The target is large ribosomal subunit protein uL18 from Desulfatibacillum aliphaticivorans.

Target sequence: MAKPSKKNRTHEKRKVRVRKKLFGTQDRPRLSVFRSAKHIYAQVIIDETGQTIAGASTLDKEAKDKGGFESKVEAAKFVGKLVAQRAKEKGVTKVVFDRNGFLYHGRVKAVSTGARDGGLEF

Starting minibinder sequence: SKKERKRRKKLFKKAIKKALKEDKKEAIEMFEYFLKNNDTSILNAILKFGGPDGYLPENYIYKESDKEIFEEAYKEALEEAKKQ

Predicted complex (target, then binder):
Amino acid sequence: MAKPSKKNRTHEKRKVRVRKKLFGTQDRPRLSVFRSAKHIYAQVIIDETGQTIAGASTLDKEAKDKGGFESKVEAAKFVGKLVAQRAKEKGVTKVVFDRNGFLYHGRVKAVSTGARDGGLEF
Amino acid sequence: SKKERKRRKKLFKKAIKKALKEDKKEAIEMFEYFLKNNDTSILNAILKFGGPDGYLPENYIYKESDKEIFEEAYKEALEEAKKQ
Repeated sequence: MAKPSKKNRTHEKRKVRVRKKLFGTQDRPRLSVFRSAKHIYAQVIIDETGQTIAGASTLDKEAKDKGGFESKVEAAKFVGKLVAQRAKEKGVTKVVFDRNGFLYHGRVKAVSTGARDGGLEF
Repeated sequence: SKKERKRRKKLFKKAIKKALKEDKKEAIEMFEYFLKNNDTSILNAILKFGGPDGYLPENYIYKESDKEIFEEAYKEALEEAKKQ
């Protein structure tokens, strides 16, 4: 018999809990990750002001110019490194990672790996 | 002001139409996700970092009133897109 899977796997409920617990400050902004079916987006946000100080995605010009990724996971890693480099140019090295209710594997984990490779601490 | 509100709505509608033209399915997925979660960081992701050159100025800072203005602009852009 099929279980009602909506109660156990709704991304919206997971995201709400994570977002309510995570808040990016000036001293430690929030590295927020969003995943669509095709793409991944990463941002470094100071929630105190609502300012995004750095961002990148697989639709970003620099990601598109690079091109030739063997997988969505490799593209996600590049996005993580790119957003980290941009954040460091703004003087940010310490962040709190916000997976926004997505499971920590695949592309989401790859963003985390790339961001650490790019020099962010979390 | 009414003049500022109209200017911001025009800015959003232009950005939404560009995102829809670039990848309609991707744009709708992200915009519907925003509307359901009411999280402006999702708008920022798609409108600033969702295309080769972005659709909204990188230094744009969302205001609380922008939620209603965006939603209105989005509904209009979707209605116009359905006539295709």

All structures and binding outcomes described here are a model's predictions, computed rather than measured.

Round 1 makes the mutation Gly50→Glu in a binder loop, where the glycine lightly contacts target Tyr41, Ser57 and Leu59. Predicted binding is sharply reduced, and the starting design remains the current lead. The model cannot place the variant reliably on the target. One possible reason is that a carboxylate is a poor neighbor for the nonpolar target Leu59.

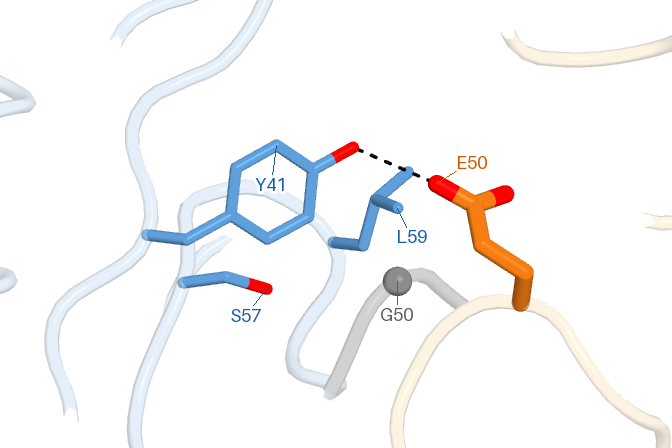
Gly50→Glu near target Tyr41, Ser57 and Leu59, with the old residue in gray, the new one in orange and target residues in blue. The close-ups each come from a single predicted structure, whose polar contacts are dashed; the discussion ignores those that don't recur across predictions.

Round 2 combines Glu26→Asp in helix 2 with Ile46→Phe in helix 3. Binder Glu26 hydrogen-bonds to target Ser36 and Tyr41 and rests against His39, while Ile46 grazes the same tyrosine. By the model, the variant is far less likely to bind. No dependable bound structure emerges, and this pair cannot distinguish the shorter reach of aspartate from the added bulk of phenylalanine.

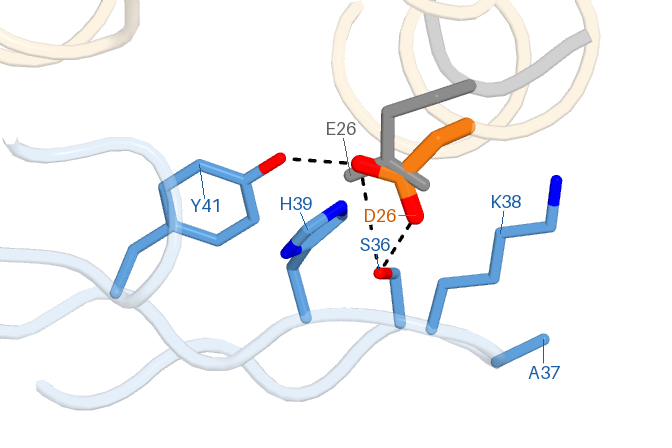
Glu26→Asp beside target Ser36, His39 and Tyr41.

In round 3 the mutations are Glu29→Phe and Asn44→Glu. Binder Glu29, in helix 2, lies against target Ser36 and hydrogen-bonds to the Ala37 backbone; Asn44, in helix 3, hydrogen-bonds to target Gln43 and Thr52. Predicted binding is reduced. Phe29 only brushes target Arg35, Glu44 keeps just the bond to Thr52, and binder Glu26 loses its packing with target His39. The missing hydrogen bonds plausibly account for the decline, though either mutation could dominate.

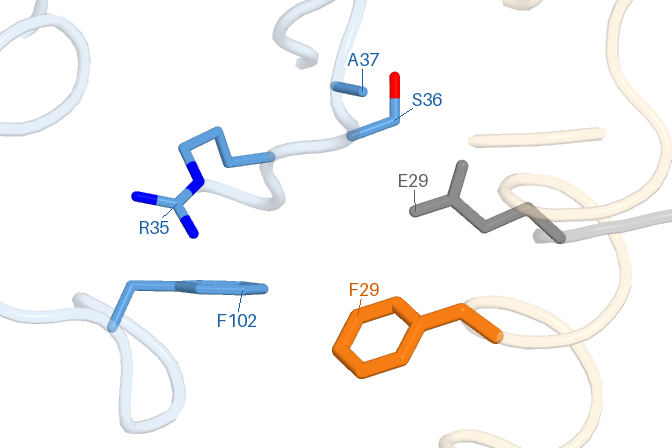
Glu29→Phe with target Arg35, Ser36, Ala37 and Phe102.

Round 4 alters helix 3 with Ile42→Ser and Phe49→Ile. Ile42 sits against target Phe34, and Phe49 covers target Gln43, Thr52 and Gly55 while its backbone hydrogen-bonds to Ser57. Predicted binding is essentially unchanged, so neither mutation is kept. The binder shifts, with Ser42 hydrogen-bonding to target Ser32 and Ile49 meeting target Gly55 and Ala56. Helix 2 gains packing against target Phe34 and Asn100, which may offset the hydrogen bonds lost by binder Glu29, Ser41 and Asn44.

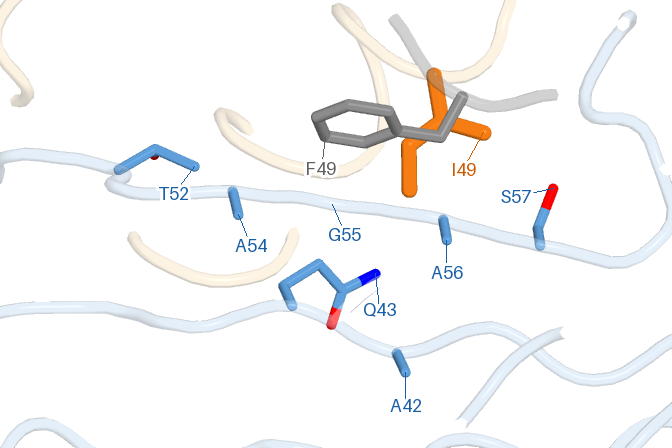
Phe49→Ile among target Gln43, Thr52, Gly55, Ala56 and Ser57.

Round 5 pairs Glu26→His, at the residue bonded to target Ser36 and Tyr41, with Gly51→Lys, at a loop position that skims target Leu59 and Asp60. The model rates this design less likely to bind and finds no reliable placement for it. Removing an acid near target Lys38 may be responsible, but an effect of the new lysine cannot be excluded.

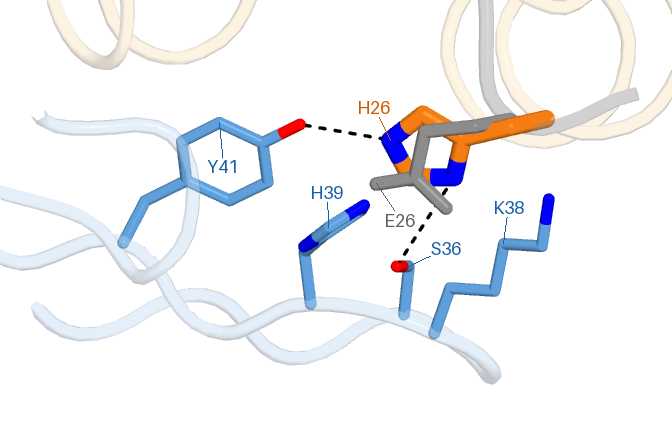
Glu26→His near target Ser36, Lys38, His39 and Tyr41.

Round 6 introduces Glu26→Thr and Gly50→Thr, replacing the hydrogen-bond partner of target Ser36 and Tyr41 and the loop glycine beside target Leu59. The result is a large reduction in predicted binding. The bound geometry is too uncertain to interpret. Threonine lacks the charge and reach of glutamate, and its branching next to the backbone might also strain the loop.

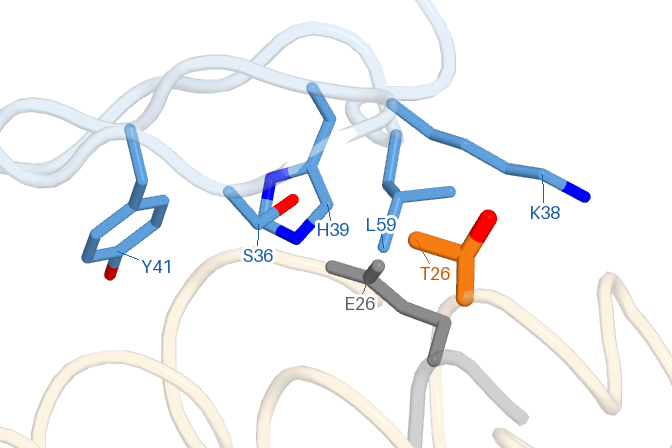
Glu26→Thr with target Ser36, Lys38, His39 and Tyr41.

Round 7 tests two loop mutations, Asp23→Lys and Gly51→Tyr. Asp23 forms a salt bridge with target Lys38, and Gly51 makes glancing contact with target Leu59 and Asp60. Predicted binding is reduced, leaving the starting design as the current lead. The model settles on no clear complex. Turning a salt bridge into a pair of like charges is a reasonable suspect, although both designs that replace Gly51 fare poorly.

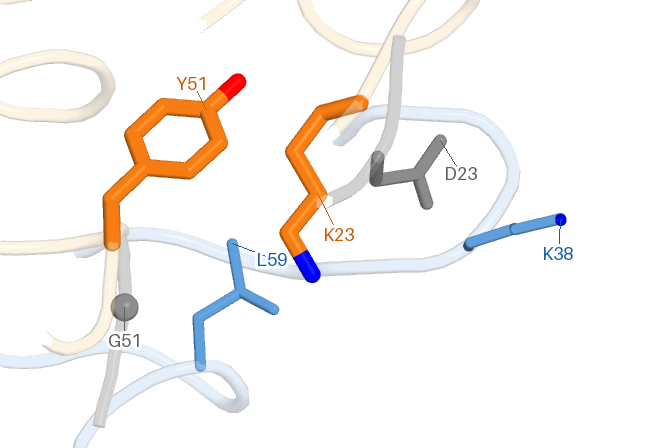
Asp23→Lys and Gly51→Tyr with target Lys38 and Leu59.

Round 8 makes Ile42→Ala, at the helix 3 residue lying against target Phe34, and Ile61→Arg, at a loop residue with no persistent target contact. Predicted binding is improved, and the variant becomes the current lead. Ala42 sits lightly over target Arg30, Ser32, Gln43 and Ile45, while Arg61 lies along target Gln51 and hydrogen-bonds to it. Binder Met30 and Phe34 now both contact the target's Phe34, and binder Asp39 gains a salt bridge with target Arg30, although binder Ser41, Asn44 and Phe49 each lose a hydrogen bond. A smaller residue at position 42 may let the helices settle better onto the target's strands, but this round does not separate that effect from the arginine's.

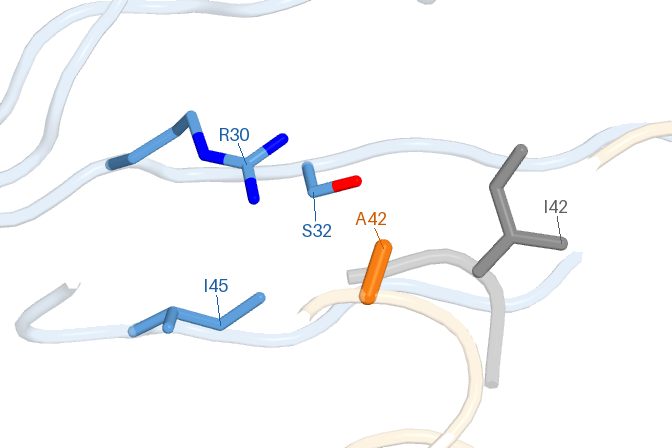
Ile42→Ala near target Arg30, Ser32 and Ile45, with the old binder superimposed on the new pose.

Round 9 applies Glu26→Asp alone to the new current lead, in which Glu26 hydrogen-bonds to target Ser36 and Tyr41 and packs with His39 and Tyr41. By the model, the design is about as likely to bind as before, and glutamate is retained. Asp26 keeps only the bond to Ser36. Elsewhere, among other changes, binder Glu22 gains a salt bridge with target Lys64 and binder Glu29 loses its bond to target Ala37. A shorter acid appears sufficient, which casts suspicion on Ile46→Phe in round 2, though that round used a different background.

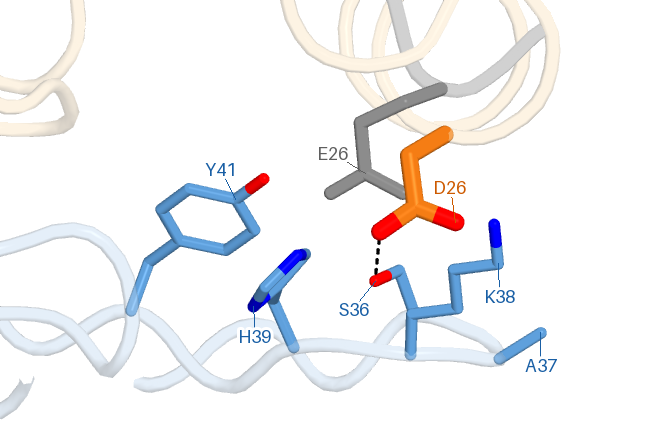
Glu26→Asp alongside target Ser36, Ala37, Lys38, His39 and Tyr41.

Round 10 replaces the same glutamate, the partner of target Ser36, His39 and Tyr41, through Glu26→Arg. Predicted binding is greatly reduced, and no trustworthy complex is obtained. Given that aspartate is tolerated, the likely explanation is that a long, positive side chain is mismatched to a site bordered by hydrogen-bond donors and target Lys38.

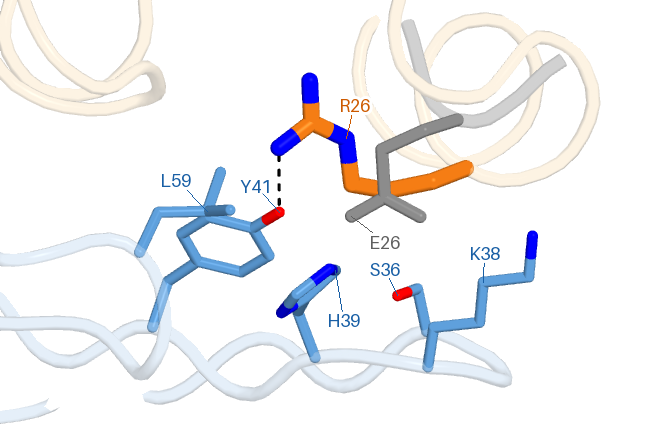
Glu26→Arg near target Ser36, Lys38, His39 and Tyr41.

In round 11, helix 2 receives Glu29→His and Lys36→Gln. Glu29 contacts target Ser36 and the Ala37 backbone, whereas Lys36 has no lasting target partner. The variant is less likely to bind, by the model. His29 packs against target Phe34 instead, and Gln36 stays out of the interface. Binder Glu26 trades its bond to target Tyr41 for contacts with Ala37, and binder Tyr33 and Ile46 lose some packing. Together with round 3, this suggests that glutamate at position 29 helps to align the helix on the target loop, although neither round isolates it.

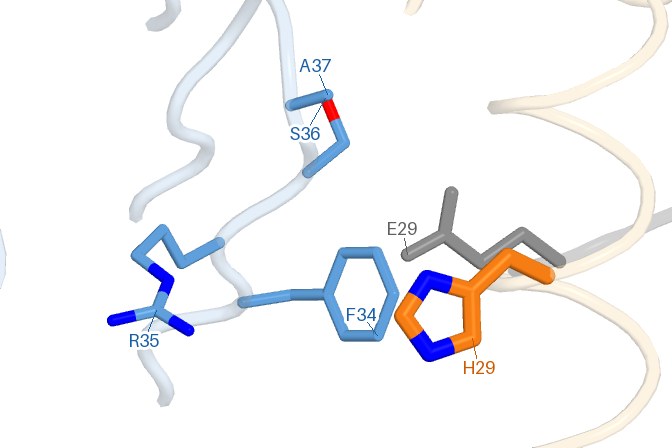
Glu29→His with target Phe34, Arg35, Ser36 and Ala37.

Round 12 combines Met30→His in helix 2 with Phe49→Ser in helix 3. Met30 presses on target Phe34, and Phe49 spreads across target Thr52, Ala54 and Gly55. A steep reduction in predicted binding follows, with no well-defined bound arrangement. Both mutations make a hydrophobic contact more polar, and either could loosen the hold of its helix on the target's strands.

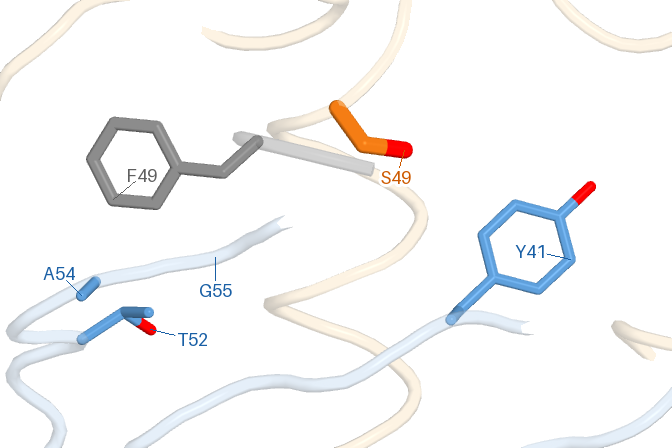
Phe49→Ser near target Tyr41, Thr52, Ala54 and Gly55, with the variant superimposed on the earlier design's pose.

Round 13 couples Glu26→Asp with Tyr33→Asp. Glu26 bonds to target Ser36 and Tyr41; Tyr33, further along helix 2, nestles against target Phe34, Asn100 and Phe102 and hydrogen-bonds to the Asn100 backbone. The model finds the design much less likely to bind and cannot position it with confidence. Because Glu26→Asp alone is neutral in this background, Tyr33→Asp is the probable cause. It removes an aromatic ring and puts a charge beside two target phenylalanines.

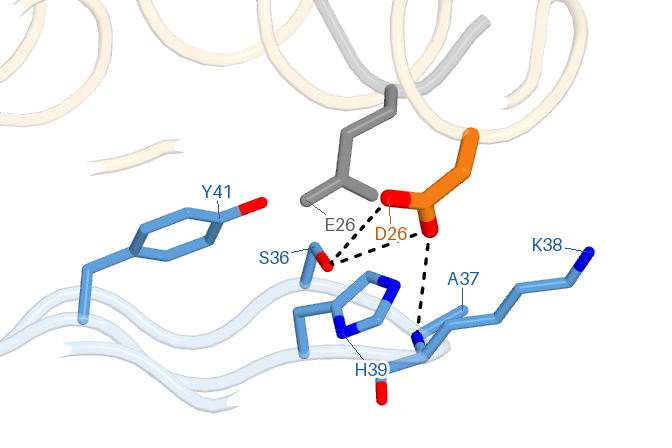
Glu26→Asp next to target Ser36, Lys38, His39 and Tyr41.

Round 14 introduces Asn37→Arg in helix 2 and Ser41→Ala in helix 3. Asn37 just reaches target Lys15, and Ser41 hydrogen-bonds to target Asp47. This design is more likely to bind, by the model, and both mutations pass into the current lead. Arg37 lies against target Asn100 and hydrogen-bonds to its backbone. Ala41 only grazes target Arg30, Ile45 and Asp47, and binder Pro52 loses its packing with target Leu59. The long arginine side chain plausibly supplies an extra anchor, but the alanine may contribute as well.

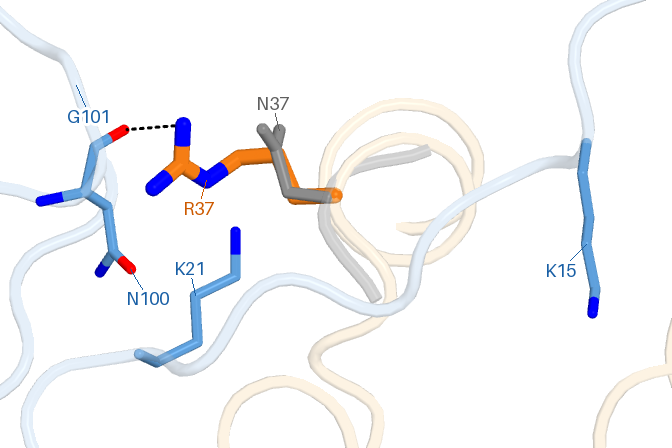
Asn37→Arg with target Lys15, Lys21, Asn100 and Gly101.

The mutations in round 15 are Asp39→Tyr and Phe49→Pro. Asp39, in the loop between helices 2 and 3, forms a salt bridge with target Arg30 while lying near the like-charged target Asp98. Phe49 covers target Thr52, Ala54 and Gly55. Predicted binding is strongly reduced. The binder moves, Tyr39 meets target Phe34 and Asn100, and Pro49 holds no stable contact; binder Tyr33, Phe34 and Arg37 each lose an interaction. Proline removes the ring and may distort helix 3, and the lost salt bridge could add to the cost.

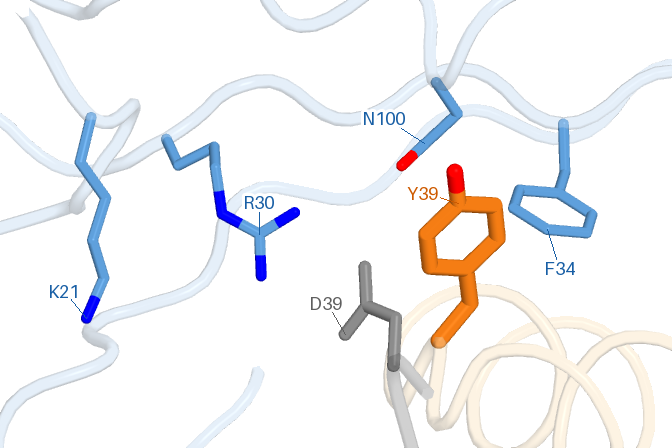
Asp39→Tyr among target Lys21, Arg30, Phe34 and Asn100.

Round 16 tests Ala42→Ser, where the alanine lightly touches target Arg30, Ser32, Gln43 and Ile45. Predicted binding is about unchanged, and alanine stays. Ser42 hydrogen-bonds to target Arg30 and Ser32, and binder Glu26 and Arg61 gain packing with target Tyr41 and Gly50, respectively. The new bonds may only repay the cost of taking a hydroxyl out of water, so small size seems to matter more here than polarity.

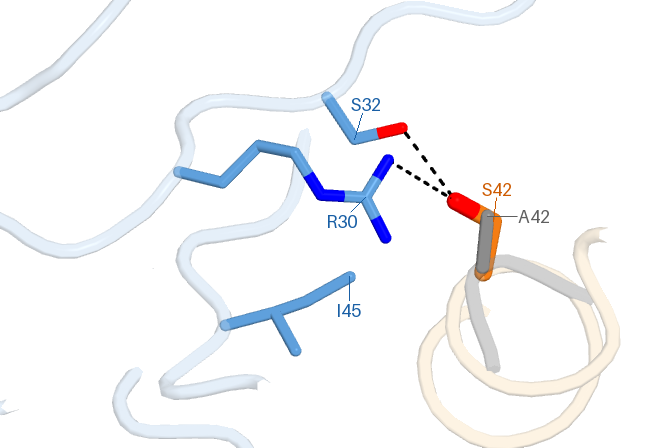
Ala42→Ser beside target Arg30, Ser32 and Ile45.

Round 17 makes Ala41→Phe at the adjacent helix 3 position, which has marginal contact with target Arg30, Ile45 and Asp47. By the model, binding becomes less likely. Phe41 presses against target Asp47 and Gly50, the backbone hydrogen bond between binder Tyr62 and target Gly50 disappears, and binder Asp39 comes close to target Asp47. The ring appears to gain its packing by crowding a polar target loop and disturbing the neighboring contacts.

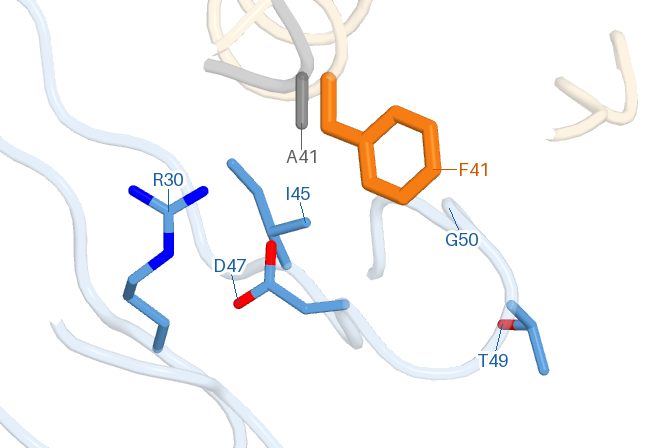
Ala41→Phe with target Arg30, Ile45, Asp47 and Gly50.

Round 18 introduces Gly50→Met in the binder loop, where the glycine backbone now hydrogen-bonds to target Ser57. Predicted binding is greatly improved, making this variant the current lead. Met50 only brushes target Leu59, and binder Lys48 gains a hydrogen bond to the backbone of target Thr52. These modest changes do not explain the size of the gain. A flexible, nonpolar side chain may suit the surroundings of Leu59 better than glutamate or threonine, although those were tested in the starting design.

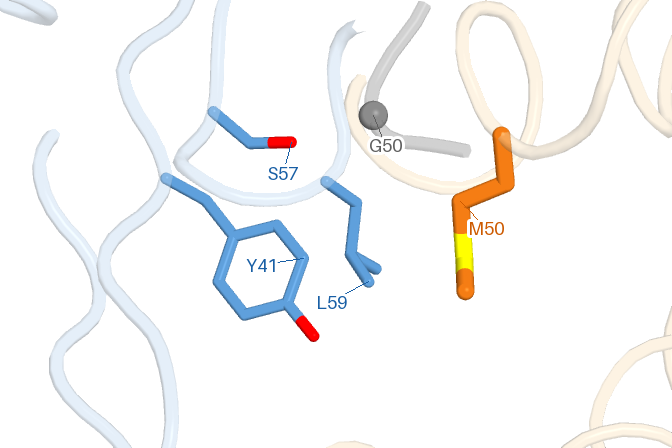
Gly50→Met near target Tyr41, Ser57 and Leu59.

Round 19 makes Ala42→Ile, restoring the starting residue where alanine skims target Arg30, Ser32, Gln43 and Ile45. The model rates the variant far less likely to bind, and alanine is kept. Ile42 packs against target Ile45, but binder Glu29 loses its contacts with target Ser36 and Ala37, and binder Ile46 comes away from target Phe34. The branched side chain probably acts as a wedge between the two proteins, which supports a role for Ile42→Ala in the gain of round 8.

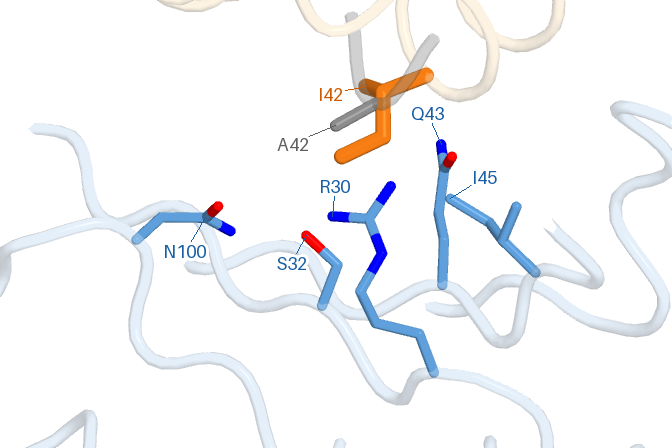
Ala42→Ile among target Arg30, Ser32, Gln43 and Ile45.

The best design overall is that of round 18, which carries Asn37→Arg, Ser41→Ala, Ile42→Ala, Gly50→Met and Ile61→Arg. By the model, it is far more likely to bind than the starting design, and its interface is predicted with confidence.

Final sequence: SKKERKRRKKLFKKAIKKALKEDKKEAIEMFEYFLKRNDTAALNAILKFMGPDGYLPENYRYKESDKEIFEEAYKEALEEAKKQ

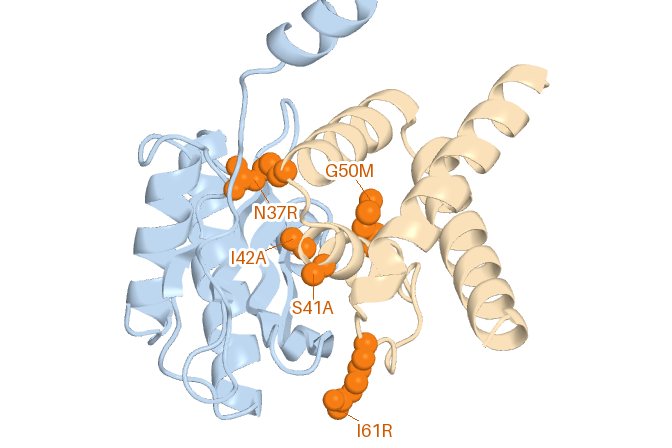
The final complex, with the target in pale blue, the binder in pale orange and the side chains that differ from the start as orange spheres.

Against this target, the predictions favor a hydrophobic center spread over two binder helices. Binder Met30, Tyr33, Phe34 and Ile46 gather around the target's Phe34, with Tyr33 also reaching target Phe102 and the Asn100 backbone. Binder Ala45 and Phe49 cover the strands that carry target Gln43, Ile45, Thr52, Ala54 and Gly55. Position 49 appears to need a sizable nonpolar side chain, with isoleucine tolerated in one paired test. Small residues are preferred earlier in helix 3: alanine or serine at position 42, and alanine over phenylalanine at 41. Methionine is strongly favored at binder position 50, for reasons the contacts leave unclear.

Around that center, the predictions favor polar anchors. An acid at binder position 26, either glutamate or aspartate, joins Asp23 and Glu29 in facing the target loop from Ser36 to His39, while binder Asp39 pairs with target Arg30. Arginines at binder positions 37 and 61 reach target Asn100 and Gln51, though neither is tested alone, and binder Lys48 and Tyr62 bond to the target backbone at Thr52 and Gly50. The clearest things to avoid are arginine at binder position 26, bulk at 41 or 42, and glutamate at 50. Paired mutations also argue against replacing binder Glu29 or Gly51, and against exchanging the hydrophobic side chains at 30, 33 and 49 for polar or helix-breaking ones.